Side-chain replacements in a minibinder for pyruvoyl-dependent arginine decarboxylase

The target was pyruvoyl-dependent arginine decarboxylase, an enzyme that converts arginine to agmatine. The site lay across several strands, their adjoining loops and one face of a helix.

Target sequence: MSWTTPKRAFIGAATAEGGTKLNAFDNALLKLGIGNVNLVKLSSVIPAHIEWMEKVHDVPIGMLLPTVYAHIESDEPGMTISAALGVGISKNNEGGLIYEYSGYCTKEEAEEMVRKMVEEGFRQRGWELGEFKVASAEITVKDKPAAAIAVVVMFPY

Starting minibinder, 70 residues: GDQERELAIRSTRNAVKQALELYEKELKENKLSEEEKKKVYRKFVRRVKRFIREAARENGIDLEDLIKAL

In silico complex, binder last:
């Protein structure tokens, strides 16, 4: 088995509740269509000419799925948690950067954090930012454990 | 590294800030007896201690150093 440069990607975010914090996280993954796979964490680079999907389809149970993700769980009633992913794509679509953030904050705060991270990453490399994509999710804990997640999933096919 | 430590401190500070806001709201919006106020305060303190201890453990930061940074 070999790793190839990803061809397609999906960006998304979700929240969920569950009987435990881990169940809430699992339920959020299920909402995004990636709850029955093994996530393989990637760092922060996206290849040139990636094709963006509207949703995840046809992932076999137990698939090794390359993913950049942020997540946070809480069972503290009244507390607000958020997760965000930001993707910057270079002006000529020659590649890009992905940054993630999660914390006890609003989704607007999480989105601003990832935007600043993308902008700094582009400045450090001398790249010109062409397109910015973002996904975020926010939930305030009620009577059950809750989770917020944001992902960029990459497919070699 | 120093950036990971700074993000952990920021995250902990934000959680404590939210907990404080919830505590203040509960005191302001309810007519509480003195005993009820003590219970609300103890809950707030326990919550803050939990956040700080968990953050220190998860990030490999000395507990006293984290408290000082907040």
């Amino acid at each position: 088995m070999s790793w190839t440069t990803p061809k397609r990607a999906f960006i998304g975010a979700a929240t969920a509740e569950g009987g435990t914090k881990l169940n809430a996280f699992d339920n959020a993954l299920l909402k995004l269509g990636i709850g029955n796979v093994n996530l393989v964490k990637l760092s922060s680079v996206i290849p040139a000419h990636i094709e963006w999907m509207e949703k995840v389809h046809d992932v076999p149970i137990g698939m090794l799925l390359p993913t950049v993700y942020a997540h946070i769980e809480s069972d503290e009633p009244g507390m607000t948690i958020s997760a965000a992913l930001g993707v910057g794509i270079s002006k000529n679509n020659e590649g890009g950067l992905i940054y993630e953030y999660s914390g006890y904050c609003t989704k607007e705060e999480a989105e601003e954090m990832v935007r600043k991270m993308v902008e700094e990453g582009f400045r450090q490399r001398g790249w010109e930012l062409g397109e910015f994509k973002v996904a975020s999710a926010e939930i305030t804990v009620k009577d059950k454990p809750a989770a917020a997640i944001a992902v960029v999933v990459m497919f070699p096919y | 590294g120093d950036q990971e430590r700074e993000l952990a401190i920021r995250s902990t500070r934000n959680a404590v800030k939210q907990a404080l806001e919830l505590y203040e709201k509960e005191l302001k919006e309810n007519k509480l007896s003195e005993e009820e106020k003590k219970k609300v305060y103890r809950k707030f303190v326990r919550r803050v201690k939990r956040f700080i201890r968990e953050a220190a453990r998860e990030n490999g930061i000395d507990l006293e150093d984290l408290i000082k940074a907040l």

On the target, an acidic loop carrying Asp75, Glu76 and Pro77 led into the strand residues Gly78, Met79 and Thr80. Tyr101 and Tyr104 sat on a nearby strand, and Glu109, Met113 and Met117 on the helix. The binder faced this surface with two helices.

Each step made one replacement in the best design so far, called the parent. Every structure here, and every gain, loss or tie, was estimated by computation rather than measured.

Step 1 was Arg47→Glu, in the binder's second helix. The arginine had rested against the target's Glu76, formed a salt bridge with it and hydrogen-bonded to the backbone of Pro77. The variant scored below the parent. Glutamate still touched Glu76 but made neither polar link, and setting two negative charges side by side probably added to the cost.

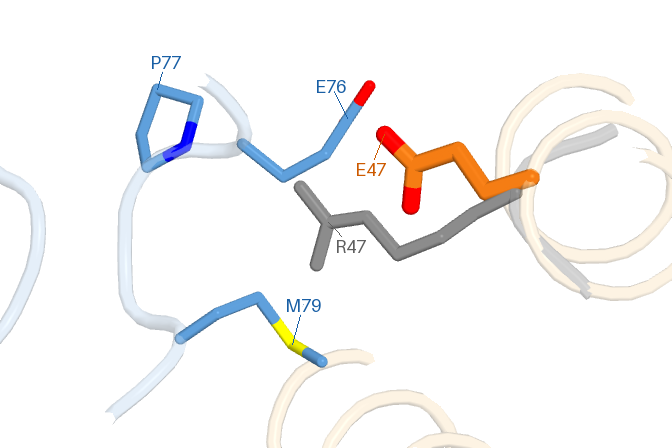
Arg47→Glu, with the old side chain in gray, the new one in orange, and the target's Glu76, Pro77 and Met79 in blue. Here and below, any dashes link polar atoms that lie close in one sampled model; the discussion ignores those that don't recur across predictions.

Step 2 made Ala19→Leu in the first helix, where alanine only grazed the target's Met79. Predicted binding was about the same, so the parent stayed. Leucine settled against Met79, but the binder's Leu22 lost touch with that residue, so one nonpolar contact may simply have replaced another.

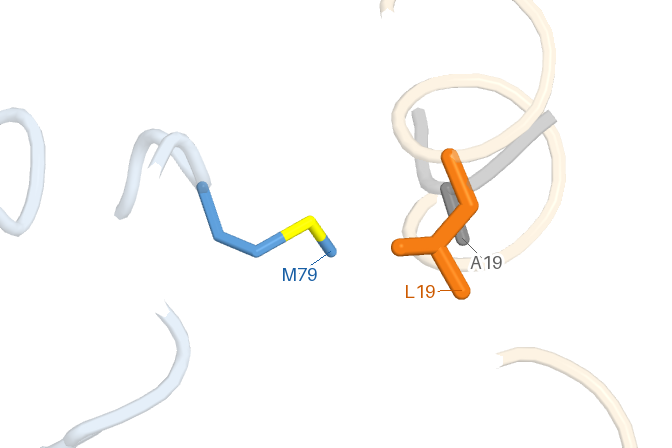
Ala19→Leu beside the target's Met79.

Step 3 tried Phe51→Trp in the second helix. The phenylalanine had lain against the target's Glu76, Met79 and Tyr104. Predicted binding was weaker. Tryptophan kept Met79 and Tyr104, but neither it nor the binder's Arg47 packed against Glu76 any longer, suggesting that the larger ring fitted poorly beside the loop.

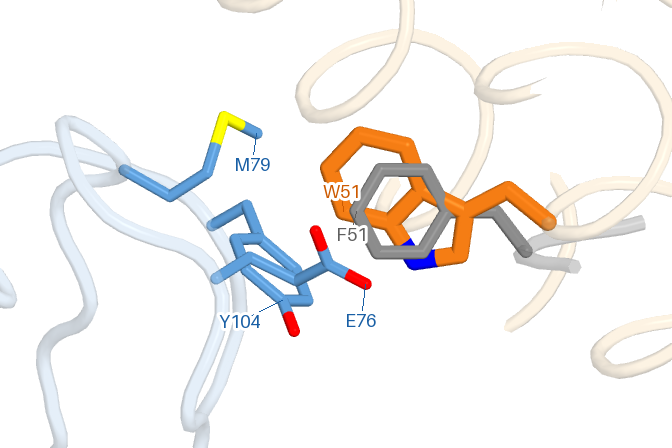
Phe51→Trp with the target's Glu76, Met79 and Tyr104.

Step 4, Arg50→Asp, changed a second-helix residue that formed salt bridges with the target's Asp75 and Glu76 while sitting near its positively charged Lys21. The design scored about level with the parent, which was retained. Aspartate made no lasting contact with the target. Relief from repulsion by Lys21 may have offset the lost bridges, or they may have been worth little.

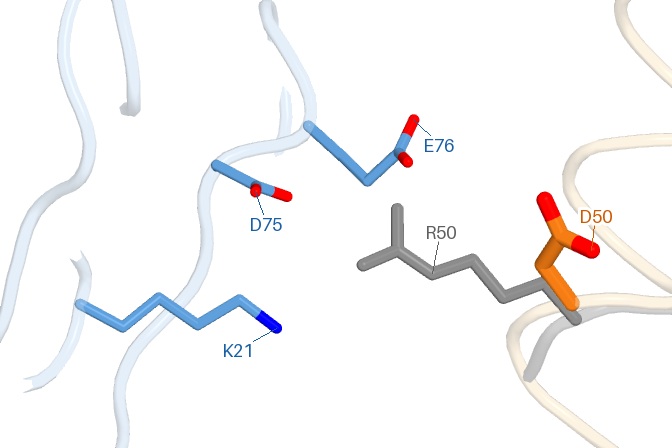
Arg50→Asp with the target's Lys21, Asp75 and Glu76.

Step 5 was Gln18→Phe, in the first helix. Glutamine had touched the target's Met79, Thr80 and Tyr104 and hydrogen-bonded to the backbone of the latter two. This design scored below the parent. The ring touched all three residues and Cys105 too, but it could not form those hydrogen bonds, which apparently mattered more than the added contact.

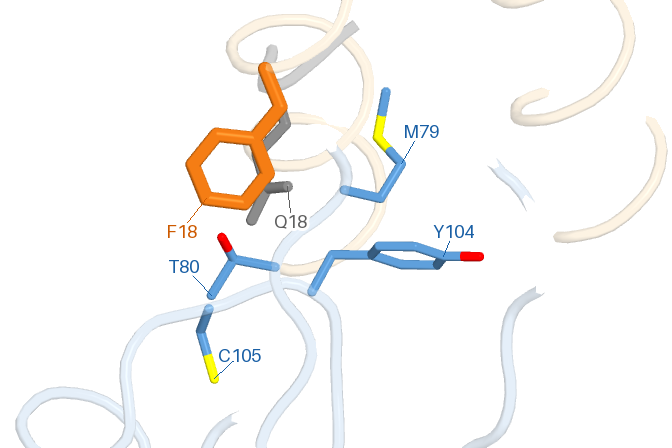
Gln18→Phe with the target's Met79, Thr80, Tyr104 and Cys105.

In step 6, Ala15→Leu enlarged a first-helix residue that sat against the target's Tyr104. Predicted binding hardly moved, and alanine stayed. Leucine reached Met79 as well as Tyr104, while the binder's Phe51 lost its own contact with Tyr104. The gain and the loss may have cancelled.

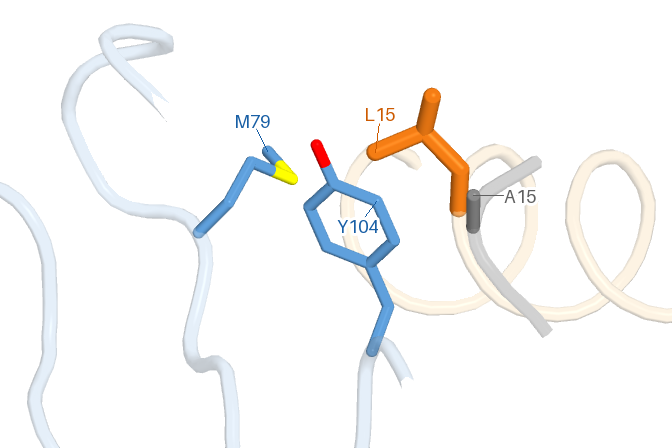
Ala15→Leu beside the target's Met79 and Tyr104.

Step 7 made Glu26→Ala at a first-helix position with no stable target contact. The result was roughly a tie and was not carried forward. Alanine did not engage the target either. Elsewhere, the binder's Leu7 picked up the target's Tyr101 and Met117, as it had in some lower-scoring variants, so those contacts alone were a poor guide.

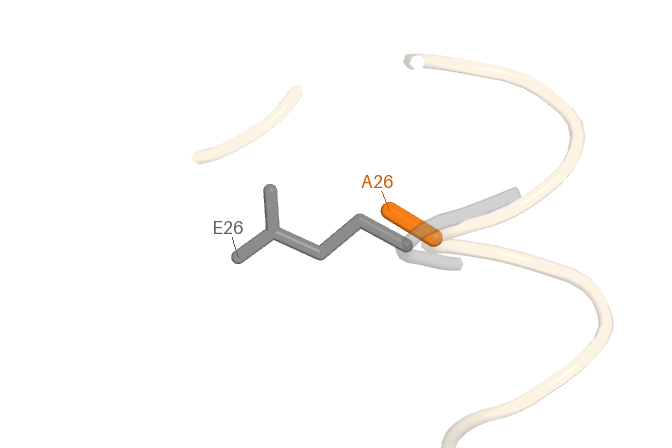
Glu26→Ala, with no target residue close enough to draw.

Step 8 tried Arg50→His, again removing the arginine that bridged to the target's Asp75 and Glu76 near Lys21. The variant scored about even with the parent and was set aside. Histidine only brushed Glu76. With two quite different replacements tolerated, position 50 seemed to contribute little overall.

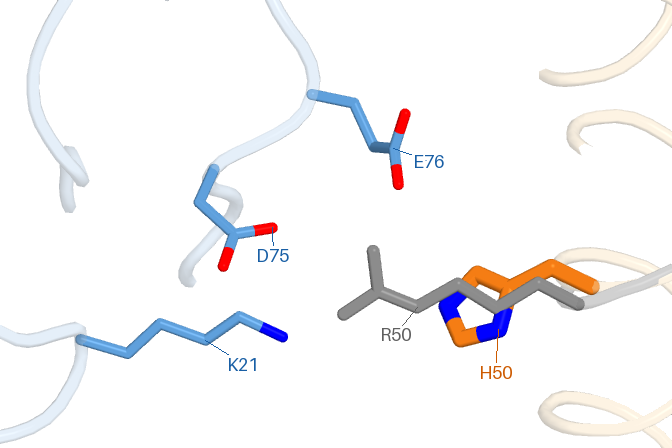
Arg50→His with the target's Lys21, Asp75 and Glu76.

Step 9 was Leu22→Lys, in the first helix, where leucine lay against the target's Gly78 and Met79. Predicted binding weakened. Lysine kept only the Gly78 contact. Other variants had lost this position's Met79 contact without penalty, so the likelier cause was placing a charge against a patch suited to a nonpolar side chain.

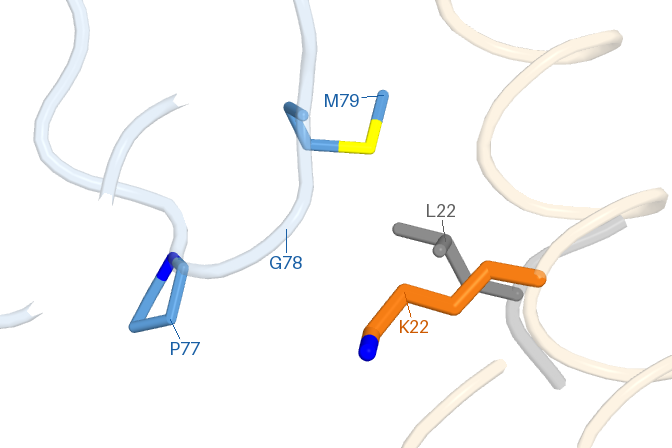
Leu22→Lys with the target's Pro77, Gly78 and Met79.

Step 10, Gly1→Ser, altered the loop residue at the binder's N terminus, which had no persistent contact with the target. Predicted binding was essentially unchanged, and glycine stayed. Serine found no partner either, consistent with a position outside the interface.

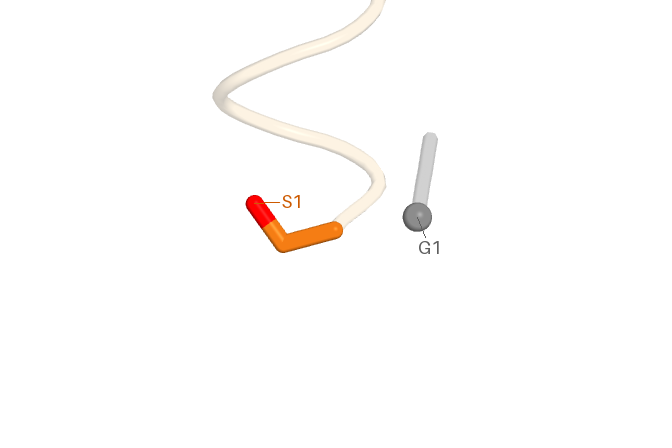
Gly1→Ser, with no target residue near enough to show.

Step 11 made Phe51→Arg, replacing the ring that touched the target's Glu76, Met79 and Tyr104. The design scored above the parent and took its place. Arginine lay against Tyr104 and hydrogen-bonded to it. In the binder's first helix, Ser11 gained a hydrogen bond to the Tyr104 backbone and Leu7 met the target's Tyr101 and Met117, though Leu22 lost Met79. Arginine probably suited this spot because it paired a long stem for packing with a hydrogen-bonding, positive tip near an acidic loop.

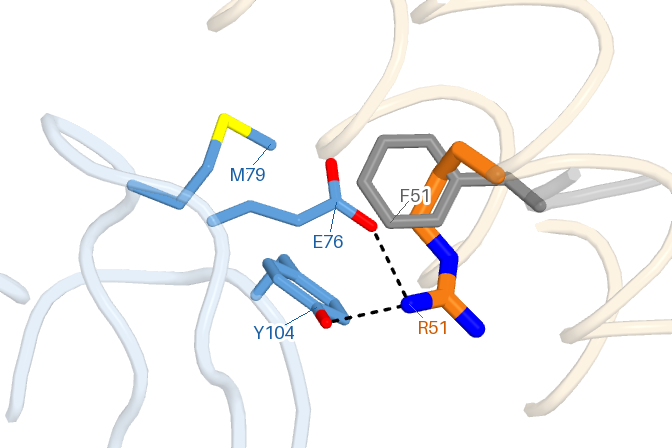
Phe51→Arg with the target's Glu76, Met79 and Tyr104.

Step 12 applied Ala19→Leu to the parent carrying Arg51, in which alanine still made only glancing contact with the target's Met79. Predicted binding was stronger, and this design became the parent. Leucine packed against Met79, a natural pairing of nonpolar side chains, although the binder's Arg47 lost its salt bridge to the target's Glu76. The same replacement had been neutral in step 2. One possible explanation was that the binder's Leu22 had already left Met79, so the new contact was now an addition instead of an exchange.

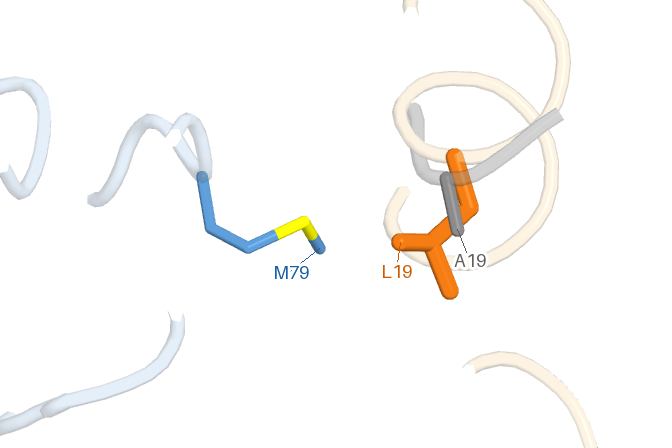
Ala19→Leu next to the target's Met79.

Step 13 tried Leu19→His, replacing the leucine that rested on the target's Met79. It scored below the parent. Histidine kept that contact and hydrogen-bonded to the target's Glu76, but the binder's Glu54 now sat close to the same acidic residue. A polar ring was probably a poorer partner for methionine, and charge repulsion may have contributed.

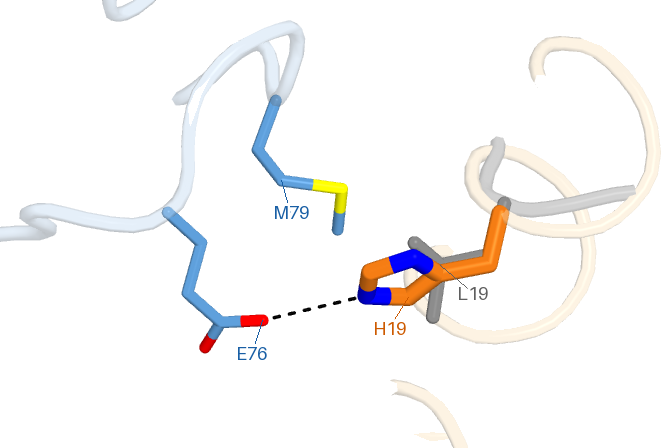
Leu19→His with the target's Glu76 and Met79.

Step 14 applied Ala15→Leu to the parent carrying Leu19 and Arg51, where alanine still sat against the target's Tyr104. Predicted binding was far weaker. Leucine again touched Met79 and Tyr104, but the binder's Arg51 no longer packed against Tyr104, and Ser11 lost its bond to that residue's backbone. Contacts regained by the binder's Gln18 and Arg47 did not compensate. Bulk that had been harmless in step 6 seemed to crowd the new arrangement around the tyrosine.

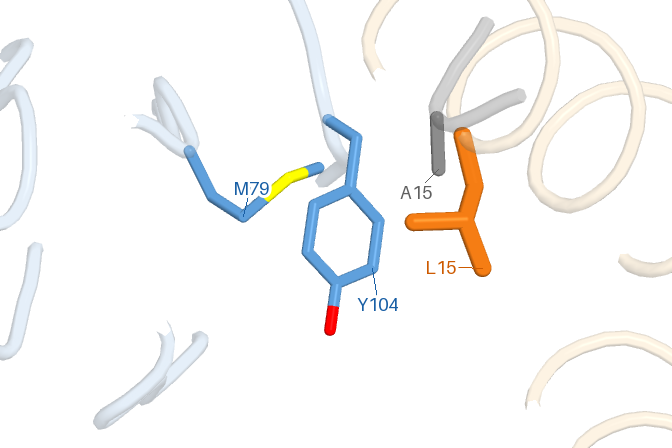
Ala15→Leu with the target's Met79 and Tyr104.

Step 15 was Gln18→Leu. In this parent, glutamine touched the target's Met79 and Thr80 and hydrogen-bonded to the Thr80 backbone. The variant scored far below the parent. Leucine held on to Met79 alone. Since the two side chains are similar in size, the loss pointed to glutamine's amide and its bond to Thr80.

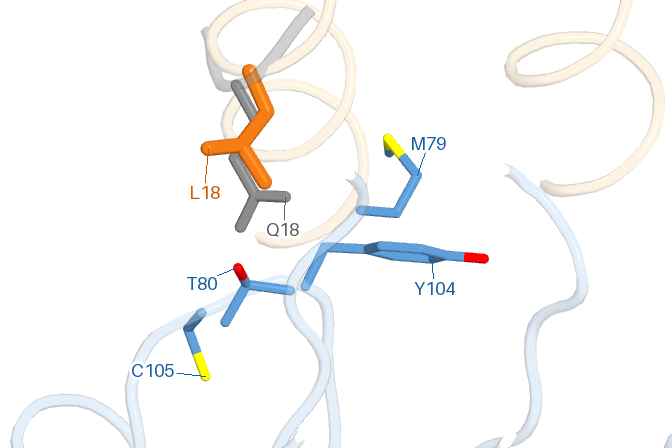
Gln18→Leu with the target's Met79, Thr80, Tyr104 and Cys105.

In step 16, Ala15→Asn replaced the methyl group lying against the target's Tyr104. Predicted binding was much weaker. The binder could not be placed on the target reliably, so there were no contacts to explain the result. A larger, polar group may have been hard to accommodate in so snug a spot.

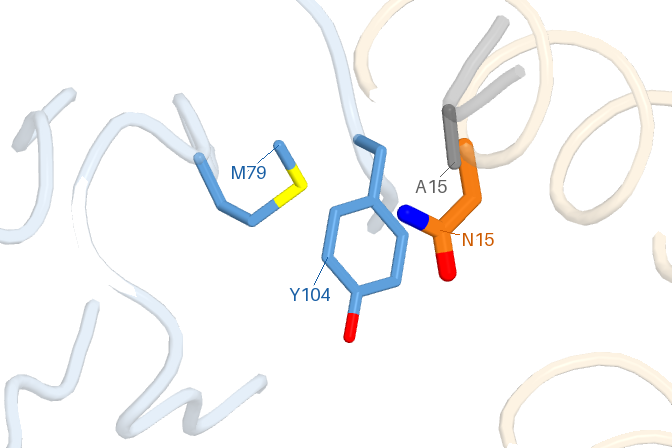
Ala15→Asn with the target's Met79 and Tyr104.

Step 17 made Leu19→Tyr, at the first-helix position in contact with the target's Met79. This design scored far below the parent. Tyrosine touched both Met79 and Glu76 and hydrogen-bonded to the latter, and the binder's Gln18 regained Tyr104. Along the same helix, however, Leu7 lost the target's Tyr101 and Met117, and Ser11 lost its bond to the Tyr104 backbone. The large ring may have shifted the helix, loosening its hold a few turns away.

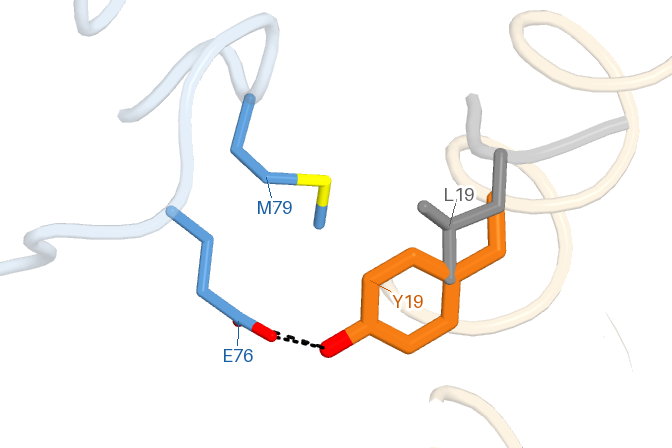
Leu19→Tyr with the target's Glu76 and Met79.

Step 18 tried Gln18→Tyr, replacing the glutamine that touched the target's Met79 and Thr80 and bonded to the Thr80 backbone. Predicted binding came out far weaker. Tyrosine lay against Met79, Thr80 and Tyr104 but made no backbone hydrogen bond. The binder's Asn14 gained contact with Tyr104, while Leu7 lost the target's Met117. As with phenylalanine and leucine here, packing seemed unable to stand in for the amide.

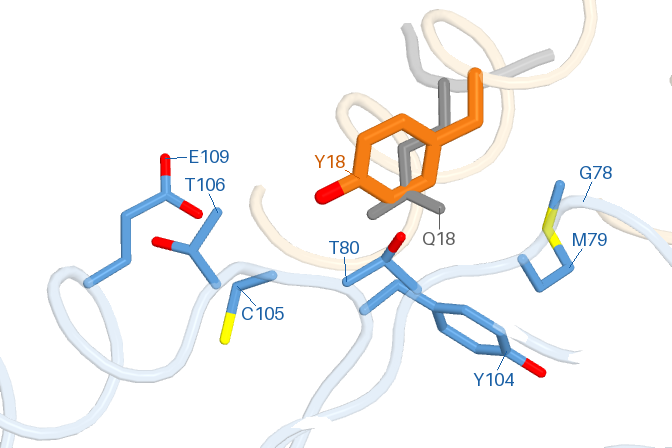
Gln18→Tyr among target residues including Met79, Thr80, Tyr104 and Glu109.

The best design overall was the one from step 12, which carried Phe51→Arg and Ala19→Leu. It scored far above the starting design, and its interface was predicted with confidence.

Final sequence: GDQERELAIRSTRNAVKQLLELYEKELKENKLSEEEKKKVYRKFVRRVKRRIREAARENGIDLEDLIKAL

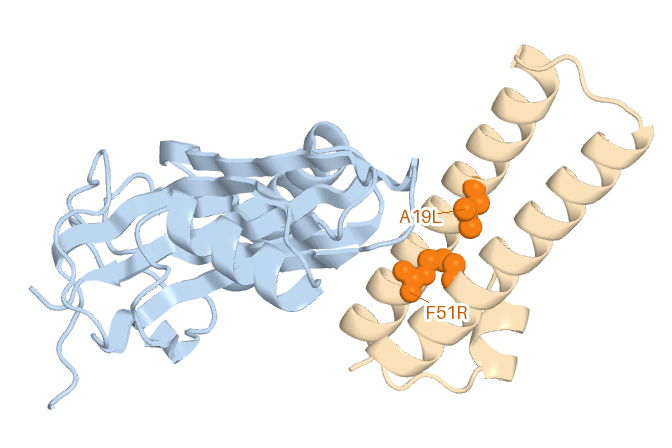
The final complex, with the target in pale blue, the binder in pale orange, and the changed side chains, Leu19 and Arg51, as orange spheres.

The predictions favored a binder that gathered around the target's Met79 and Tyr104 while hydrogen-bonding to nearby backbone. On the binder's first helix, that meant a small alanine at position 15 against Tyr104, glutamine at 18 to reach the Thr80 backbone, and nonpolar leucines at 19 and 22 over Met79 and Gly78. In the final model, the binder's Leu7 also touched the target's Tyr101 and Met117, Arg10 touched Met113, Ser11 bonded to the Tyr104 backbone, and Asn14 bonded to Glu109, though none of those four positions was varied.

On the second helix, the predictions favored positive charge facing the acidic loop. In the final model, the binder's Arg51 packed against the target's Tyr104 and Glu76, with a hydrogen bond to the first and a salt bridge to the second, while Arg47 bonded to the Pro77 backbone. Binder positions 1, 26 and 50 tolerated the replacements tried.

Predicted binding suffered from an acid at binder position 47, lysine at 22, tryptophan at 51, polar rings at 19 and every tested substitute for Gln18. Size preferences depended on the neighbors: leucine at 19 helped only once Arg51 was present, and with both in place, the predictions strongly favored keeping position 15 small.